Designing an antibody against a Cytophagales DnaJ-like protein

The target is a DnaJ-like protein from Cytophagales, possibly a single domain of it: MEFEAYLRLKKIDPQTFSTVDPDRYAEWKALFITMHPESFTAQKKFLVNEIRRRYHLKEDVSKPQ

The starting antibody Fv, numbered sequentially along each chain: VH: QVQLVQSGAEVKKPGSSVKVSCKASGGDFIYLDISWVRQAPGQGLEWMGWIIPAEGDTNYAQKFQGRVIITADESSNTAYMELNSLKSEDTAVYYCAKIKFYVSESDDKPSGVYFDIWGQGTMVTVSS VL: DIVLTQTPLSLPVSLGDQASISCRSSQSLLSSDGNNNLHWYLQKPGQSPKLLIYKASNRESGVPDRFSGSGSGTDFTLKISRVEAEDLGVYFCSQSDSNPHATFGAGTKLELK

Predicted structure:
């Protein structure tokens, strides 16, 4: 699973996260590729919850124009 | 402007169970961490446990481990606290409260919690 | 568990008095991030508790500046510079650990003489 896909599954906006907090984004991405996604979650549960609140993914609404 | 509105007062017999609801309004429930705290008549506050609804993760005070079940329902924006095997000493007002976790950025561990918004309370009376 | 000891348990005052409430912890509440994990709540008669002070010294939004928190490690103090009628009630200190679990002090009742 790609890191950006993981972030979206956790309701975290990858663009906002990478733009506002680039050092943490890079650190988390590098760590994420070394382990199973469930292990990453277990290790960082409280920080993932905090990051979700800071950079929450707004529901994408595709609308015809 | 999150508000927490709890279910009404209950009278229960010893050995039964109670399930108190806590409905969030004015915010998205999946981003609200909820704690339960009780207060026996004329007594202090006693923390029972919390839930992180986005992860479905719960943690209970040792005293209530095995008797308390905290759940959340995203579709109704409601958290629940169920207390089993009721005794007369479980007579109390039960509060839900919104948690603020604060987490150490350096070691990815929780530093602590405090409770910034409280529900109105639910009186549970356990009498034979 | 960490034990919080509040003194006094009852504090009779006249309006306009300065009030001081102590909370002592059985273990240090100073975390590695420099925060003191000690919080203060006021429960007015017939009401839910309300947050006053978080992390030892930070006033919650809307809390009057006559309230101040201080202390570090194991010894903490809540001061009210000029008691008003709306300040009457029970004051609780609370701590949290790294699980995080929370505990409360027994409370200090601020009441009229």
């Amino acid at each position: 699973m790609e890191f950006e896909a993981y972030l979206r599954l956790k309701k975290i906006d990858p663009q906002t996260f990478s733009t506002v907090d680039p050092d943490r984004y890079a650190e988390w991405k590098a760590l994420f590729i070394t382990m199973h996604p469930e292990s990453f979650t277990a290790q960082k549960k409280f920080l993932v919850n905090e990051i979700r609140r800071r950079y929450h993914l707004k529901e994408d609404v595709s609308k015809p124009q | 402007q999150v508000q927490l509105v709890q279910s009404g007062a209950e009278v229960k017999k010893p050995g039964s169970s109670v399930k108190v609801s806590c409905k969030a309004s004015g915010g998205d429930f999946i981003y609200l961490d909820i704690s339960w705290v009780r207060q026996a008549p004329g007594q202090g506050l006693e923390w029972m446990g919390w839930i992180i609804p986005a992860e479905g993760d719960t943690n209970y005070a040792q005293k209530f481990q095995g008797r308390v079940i905290i759940t959340a329902d995203e579709s109704s924006n409601t958290a629940y606290m169920e207390l089993n095997s009721l005794k007369s000493e479980d007579t109390a007002v039960y509060y839900c409260a919104k948690i603020k976790f604060y987490v150490s950025e350096s070691d990815d561990k929780p530093s602590g919690v405090y409770f910034d918004i409280w529900g109105q309370g639910t009186m549970v009376t356990v009498s034979s | 568990d960490i034990v919080l000891t509040q003194t006094p348990l009852s504090l009779p005052v006249s309006l306009g008095d300065q009030a001081s409430i102590s909370c002592r912890s059985s273990q240090s509440l100073l975390s590695s991030d420099g925060n003191n994990n000690l919080h203060w709540y006021l429960q007015k008669p017939g009401q839910s508790p309300k947050l006053l002070i978080y992390k030892a010294s930070n006033r919650e939004s809307g809390v009057p500046d006559r309230f101040s928190g201080s202390g570090s490690g194991t010894d903490f103090t809540l001061k009210i510079s000029r008691v008003e009628a709306e300040d009457l009630g029970v004051y609780f200190c609370s701590q949290s650990d790294s699980n995080p679990h929370a505990t409360f002090g027994a409370g200090t009742k601020l009441e009229l003489k």

All structures and effects described here are computed by a structural model and remain unverified by experiment.

Round 1. Q: By your best estimate, do heavy-chain Ile52Met, Phe101Tyr and Tyr102Thr, with light-chain Asn58Thr, strengthen, weaken or preserve binding?
A: They strengthen it, by this estimate. In CDR-H2, Ile52 touches only target Phe46, whereas the longer Met also reaches Lys45 and Asn49. In CDR-H3, Tyr101 keeps the ring against Phe46 and adds a hydrogen bond to target Asn49. Heavy-chain Asp108 also gains contact with Phe46. The other changed positions make no lasting contact, so Met52 and Tyr101 are plausible contributors, though neither is tested alone. This design becomes the template, the best so far, on which further changes are made.

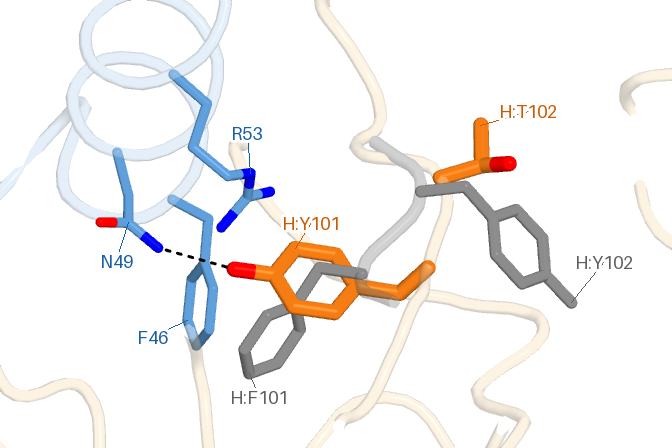
Heavy-chain Phe101Tyr and Tyr102Thr near target Phe46, Asn49 and Arg53, with old side chains gray, new ones orange and target residues blue. Each close-up shows one of several predicted models, with close polar atoms joined by dashes; the text goes by what most predictions agree on, which may be fewer bonds.

Round 2. Q: What happens to predicted affinity when heavy-chain Asp57Trp, Val103Ile and Asp108Glu are introduced?
A: It falls, and the template stays. Trp57 in CDR-H2 still lies against target Lys45 but cannot keep the salt bridge. In CDR-H3, Asp108 hydrogen-bonds to the backbone of target Lys45, Phe46 and Leu47; the longer Glu trades these bonds for a salt bridge to Lys44. Ile103 adds contact with target Glu50, but the lost polar contacts probably matter more.

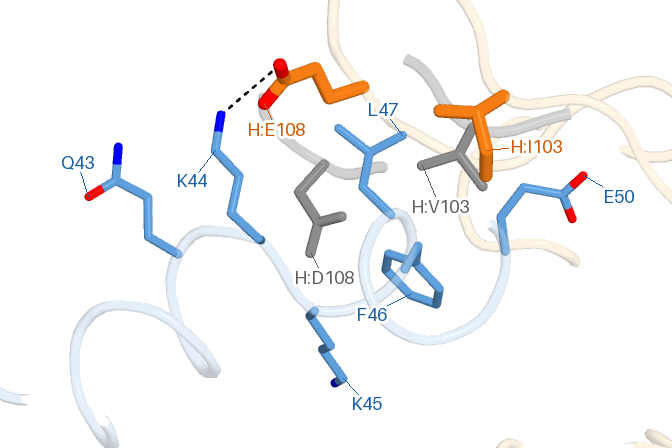
Heavy-chain Asp108Glu and Val103Ile beside target Gln43 through Leu47 and Glu50.

Round 3. Q: What consequence does heavy-chain Ser104Asn have for modelled binding?
A: Essentially none, and the change is not kept. This CDR-H3 serine only grazes target Leu47, and Asn makes no lasting contact, so little seems to be at stake.

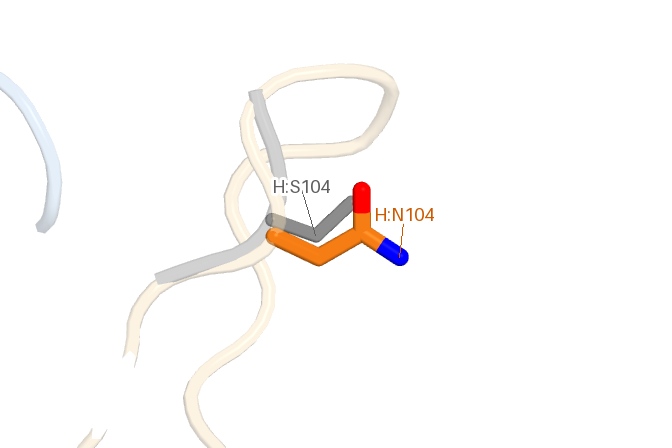
Heavy-chain Ser104Asn, with no target residue close enough to draw.

Round 4. Q: Would you expect heavy-chain Met52Ile and Tyr101Phe, with light-chain Ser31Asp and Asp33Asn, to strengthen, weaken or preserve binding?
A: They weaken it greatly, by this estimate, and are dropped. The model cannot place the antibody reliably, so the new contacts are unknown. The heavy-chain reversions remove side chains that reach target Asn49, while the CDR-L1 positions have no regular contact in the template. Since the starting design docks with Ile52 and Phe101, those residues alone do not explain the collapse.

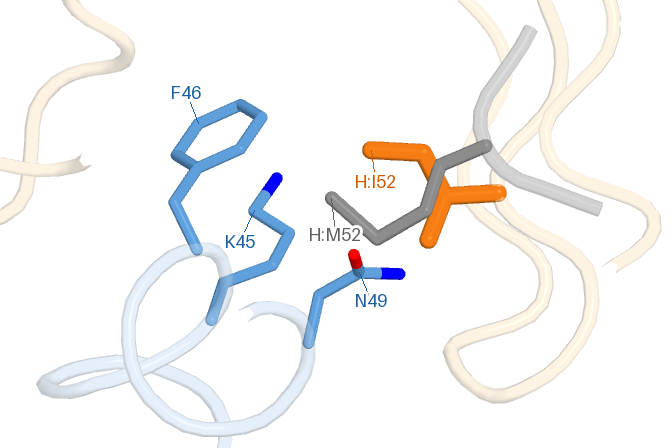
Heavy-chain Met52Ile with target Lys45, Phe46 and Asn49.

Round 5. Q: What happens to predicted affinity with heavy-chain Tyr31Phe, Val103Ala and Ser111Ala, plus light-chain Pro100Gly?
A: It falls sharply, no trustworthy docking emerges, and the template stays. In the template, Tyr31 of CDR-H1 rests against target Arg52, Arg53 and His56, and Val103 covers Phe46 and Leu47. Pro100 of CDR-L3 brushes Phe46, while Ser111 makes no lasting contact. Less hydrophobic cover and a looser light-chain loop could both hurt, but the causes cannot be separated.

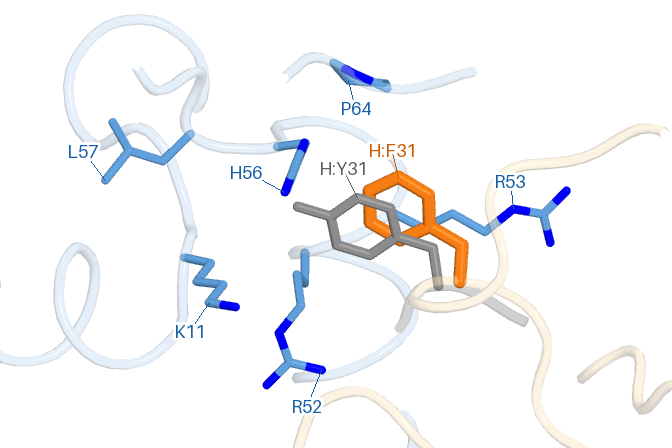
Heavy-chain Tyr31Phe among target Lys11, Arg52, Arg53, His56, Leu57 and Pro64.

Round 6. Q: What consequence does light-chain Asn35Asp have for computed binding?
A: It is about unchanged, and the template stays. Neither side chain at this CDR-L1 position engages the target, so the added negative charge apparently finds no partner.

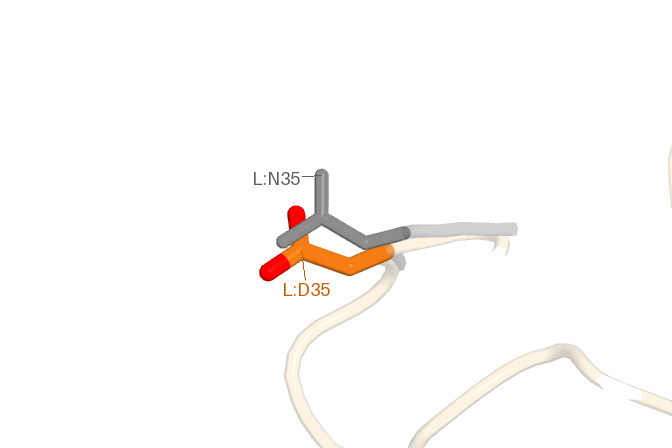
Light-chain Asn35Asp, with no target residue within drawing range.

Round 7. Q: By your estimate, do heavy-chain Ile30Val and Lys100Gln, with light-chain Ala102Ser, strengthen, weaken or preserve binding?
A: They strengthen it, by this estimate, and enter the template. Val30 in CDR-H1 touches target Lys11 as Ile does. Gln100 in CDR-H3 lightly meets target Arg53, which Lys does not, and light-chain position 102 stays out of contact. Meanwhile, heavy-chain Tyr31 now lies against target Lys11 and hydrogen-bonds to the backbone of Lys11 and Leu57. A smaller neighbor may let it settle, and removing a positive charge near Arg53 may help too.

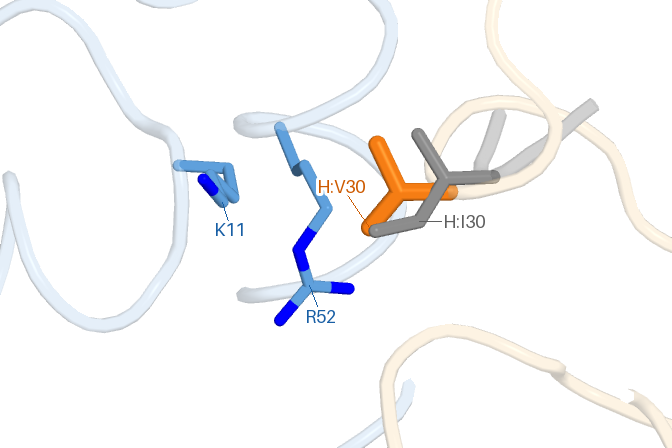
Heavy-chain Ile30Val beside target Lys11 and Arg52.

Round 8. Q: What happens to predicted affinity when heavy-chain Val30Ile, Gln100Arg, Thr102Tyr and Glu105Asp are introduced?
A: It falls steeply, and none is kept. Ile30 still touches target Lys11, but heavy-chain Tyr31 loses its hold on that residue. Arg100 restores a positive charge without making a lasting contact, and position 102 remains uninvolved. Asp105 in CDR-H3 keeps the salt bridge to target Arg24 but loses Glu's packing there. Heavy-chain Tyr101 gains a hydrogen bond to target Arg53, yet partly undoing round 7 may outweigh it.

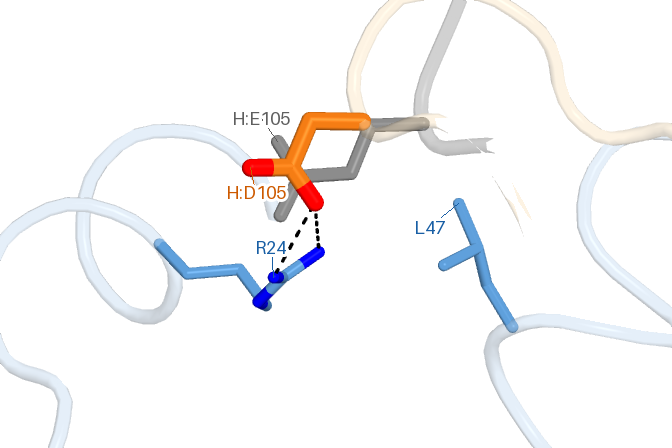
Heavy-chain Glu105Asp near target Arg24 and Leu47.

Round 9. Q: What consequence does light-chain Pro100Met have for modelled binding?
A: It becomes weaker, so Pro stays. Met reaches target Phe46, which Pro does not consistently touch in this template, and the heavy-chain Val103 backbone gains a hydrogen bond to target Glu50. However, heavy-chain Asp57 loses its packing and salt bridge with target Lys45. That loss, or the loss of proline's rigidity, may cost more than the new contacts provide.

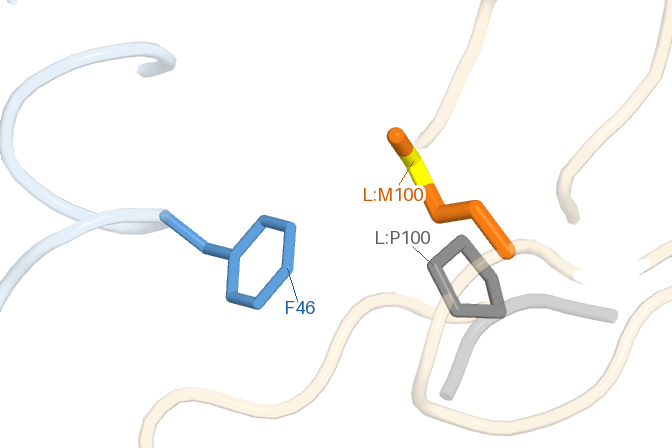
Light-chain Pro100Met beside target Phe46.

Round 10. Q: Would you expect heavy-chain Tyr101Val, Glu105Asp and Pro110His to strengthen, weaken or preserve binding?
A: They weaken it greatly, by this estimate, and are discarded. The antibody shifts on the target. Val101 touches target Phe46, Leu47 and Glu50, but lacks Tyr's contacts with Asn49 and Arg53. His110 gives up proline's contact with Phe46, while Asp105 still pairs with target Arg24. Heavy-chain Tyr31 also loses its bonds to target Lys11 and Leu57, suggesting that these CDR-H3 residues together help position the whole antibody.

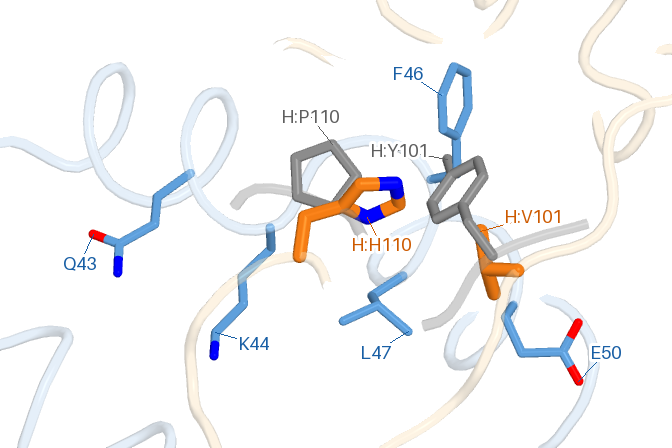
Heavy-chain Tyr101Val and Pro110His near target Gln43, Lys44, Phe46, Leu47 and Glu50, with the old binder laid onto the new pose.

Round 11. Q: What happens to predicted affinity when light-chain Glu60Gln is introduced?
A: It falls, and Glu stays. Neither residue at this CDR-L2 position makes a lasting target contact, so the contacts do not explain the result.

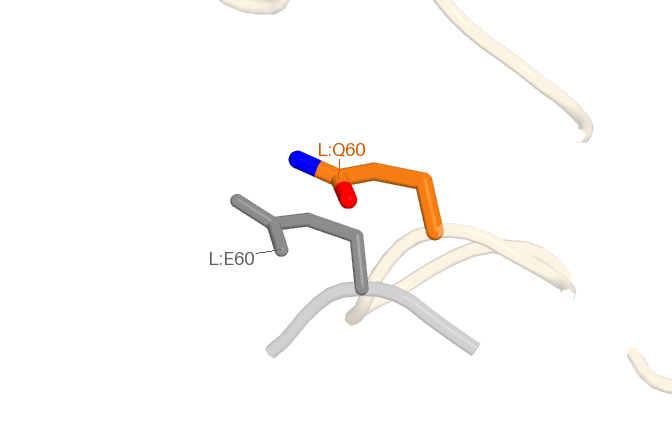
Light-chain Glu60Gln, with no target residue near enough to show.

Round 12. Q: What consequence does heavy-chain Tyr101Glu have for computed binding?
A: It becomes much weaker, so Tyr stays. Glu forms a salt bridge with target Arg53, but abandons the packing against Phe46 and the hydrogen bond to Asn49. As the only change, it suggests that a ring with a polar tip suits this spot far better than a complementary charge.

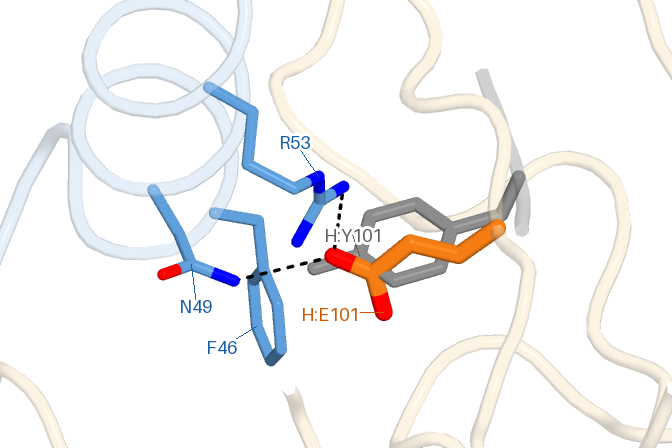
Heavy-chain Tyr101Glu with target Phe46, Asn49 and Arg53.

Round 13. Q: By your estimate, do heavy-chain Tyr31Gln, Ile99Thr and Asp108Tyr strengthen, weaken or preserve binding?
A: They weaken it greatly, by this estimate, and the template stays. Gln31 contacts target Arg53 and His56 but loses Lys11, Arg52 and Leu57. Thr99 in CDR-H3 only skims Arg53, to which the Ile99 backbone hydrogen-bonds. Bulky Tyr108 keeps just the contact with target Leu47, forfeiting Asp's bonds to the target backbone. Any of these losses could contribute.

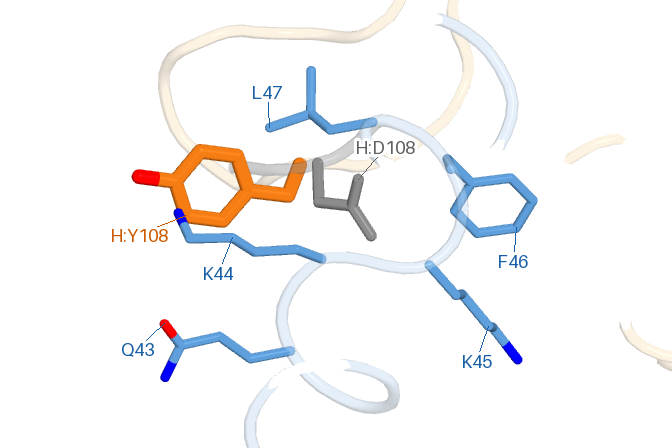
Heavy-chain Asp108Tyr beside target Gln43 through Leu47.

Round 14. Q: What happens to predicted affinity when light-chain Ser96Gly is introduced?
A: It holds roughly steady, and the change is not adopted. This CDR-L3 position has no regular target contact with either residue, and the loop appears to tolerate losing the side chain.

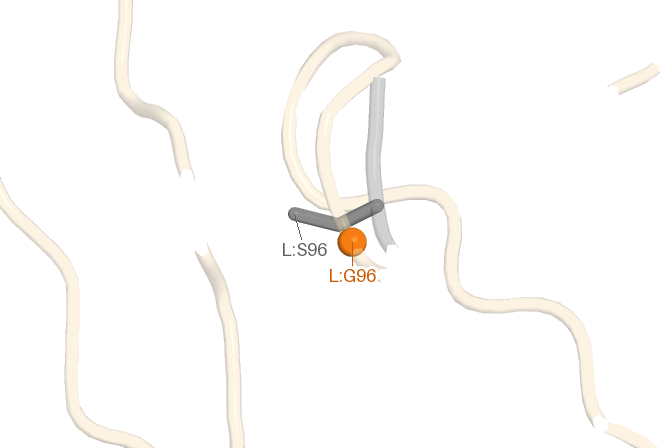
Light-chain Ser96Gly, with no target residue close enough to draw.

Round 15. Q: What consequence do heavy-chain Met52Thr, Val103Glu, Ser104Leu and Pro110Ile have for modelled binding?
A: It becomes much weaker, and all are dropped. The model finds no dependable arrangement for the complex. In the template, Met52, Val103 and Pro110 all press against target Phe46, and Ser104 grazes Leu47. Shortening Met, replacing the rigid Pro and putting a negative charge beside target Glu50 plausibly disrupt this largely hydrophobic cluster.

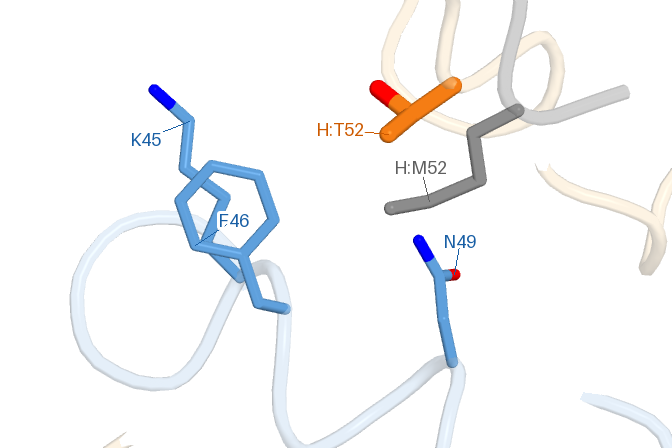
Heavy-chain Met52Thr with target Lys45, Phe46 and Asn49.

Round 16. Q: Would you expect heavy-chain Phe29Leu to strengthen, weaken or preserve binding?
A: It strengthens it, by this estimate, and joins the template. Neither residue makes a lasting target contact, so the contacts offer no explanation. An effect on the shape of CDR-H1, which also carries Tyr31, is one possibility.

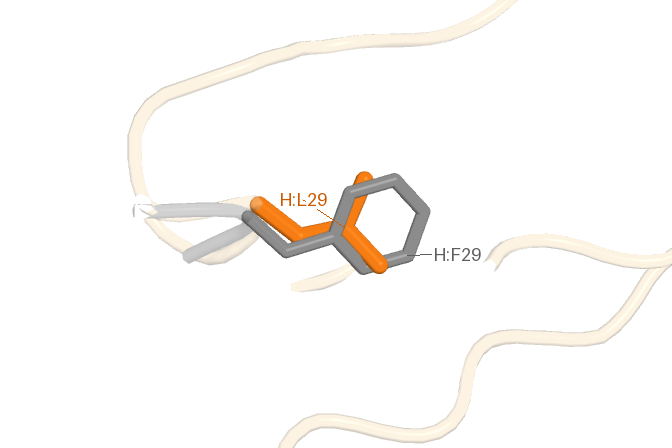
Heavy-chain Phe29Leu, with no target residue within drawing range.

Round 17. Q: What happens to predicted affinity when heavy-chain Tyr31Glu is introduced?
A: It falls sharply, so Tyr stays. Tyr lies against target Lys11, Arg52 and His56 and hydrogen-bonds to the backbone of Lys11 and Leu57. Glu offers only a bond from its own backbone to target Arg53. Despite the basic surroundings, it forms no salt bridge, which suggests that the ring's surface and reach matter more than charge.

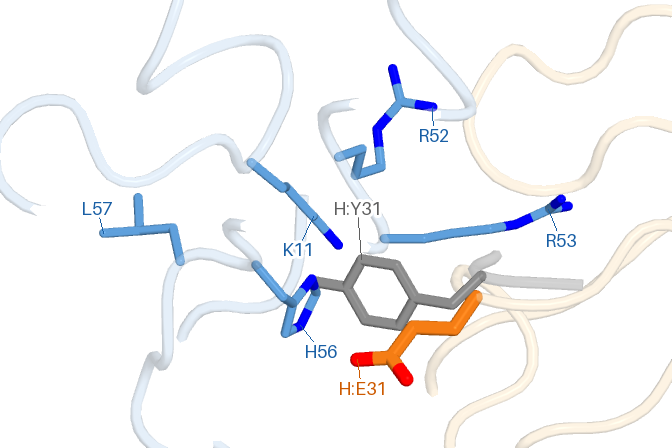
Heavy-chain Tyr31Glu among target Lys11, Arg52, Arg53, His56 and Leu57.

The best design overall is the template from round 16: VH: QVQLVQSGAEVKKPGSSVKVSCKASGGDLVYLDISWVRQAPGQGLEWMGWIMPAEGDTNYAQKFQGRVIITADESSNTAYMELNSLKSEDTAVYYCAKIQYTVSESDDKPSGVYFDIWGQGTMVTVSS VL: DIVLTQTPLSLPVSLGDQASISCRSSQSLLSSDGNNNLHWYLQKPGQSPKLLIYKASTRESGVPDRFSGSGSGTDFTLKISRVEAEDLGVYFCSQSDSNPHSTFGAGTKLELK

It carries heavy-chain Phe29Leu, Ile30Val, Ile52Met, Lys100Gln, Phe101Tyr and Tyr102Thr, with light-chain Asn58Thr and Ala102Ser. It is predicted to bind far better than the starting design, with moderate confidence in the modelled interface.

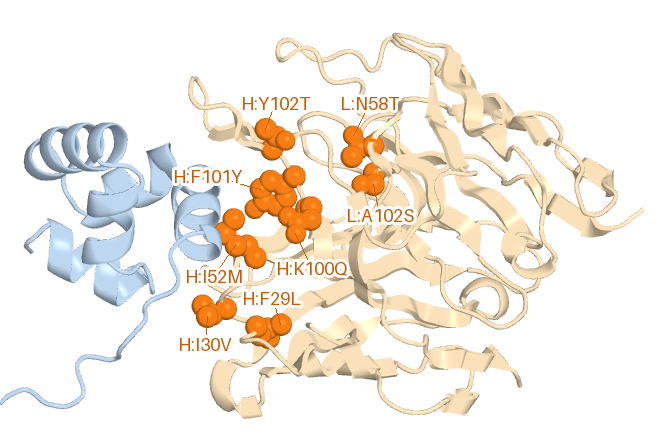
The whole final complex, with the target pale blue, the binder pale orange and side chains that differ from the start as orange spheres.

What does this target want from a binder? The predictions favor a heavy-chain interface built around target Phe46, enclosed by the aromatic and hydrophobic side chains of Trp50, Met52, Tyr101, Val103 and Pro110. The clearest preferences are for tyrosine at heavy-chain 31 and 101, where a ring packs and a hydroxyl can hydrogen-bond. Short, acidic heavy-chain Asp108 appears suited to the target backbone from Lys45 to Leu47, though its replacements come only alongside other changes.

Around this core, the modelled interface pairs heavy-chain acids with target bases: Asp33 with Arg53, Glu55 with Lys10 and Arg52, Asp57 with Lys45, and Glu105 with Arg24. The predictions argue against swapping either tyrosine for Glu, and more tentatively against enlarging heavy-chain 108, placing a positive charge at heavy-chain 100 or thinning the cover over Phe46. They also favor keeping light-chain Pro100 and Glu60 and using Leu at heavy-chain 29, so positions without steady target contact still deserve care.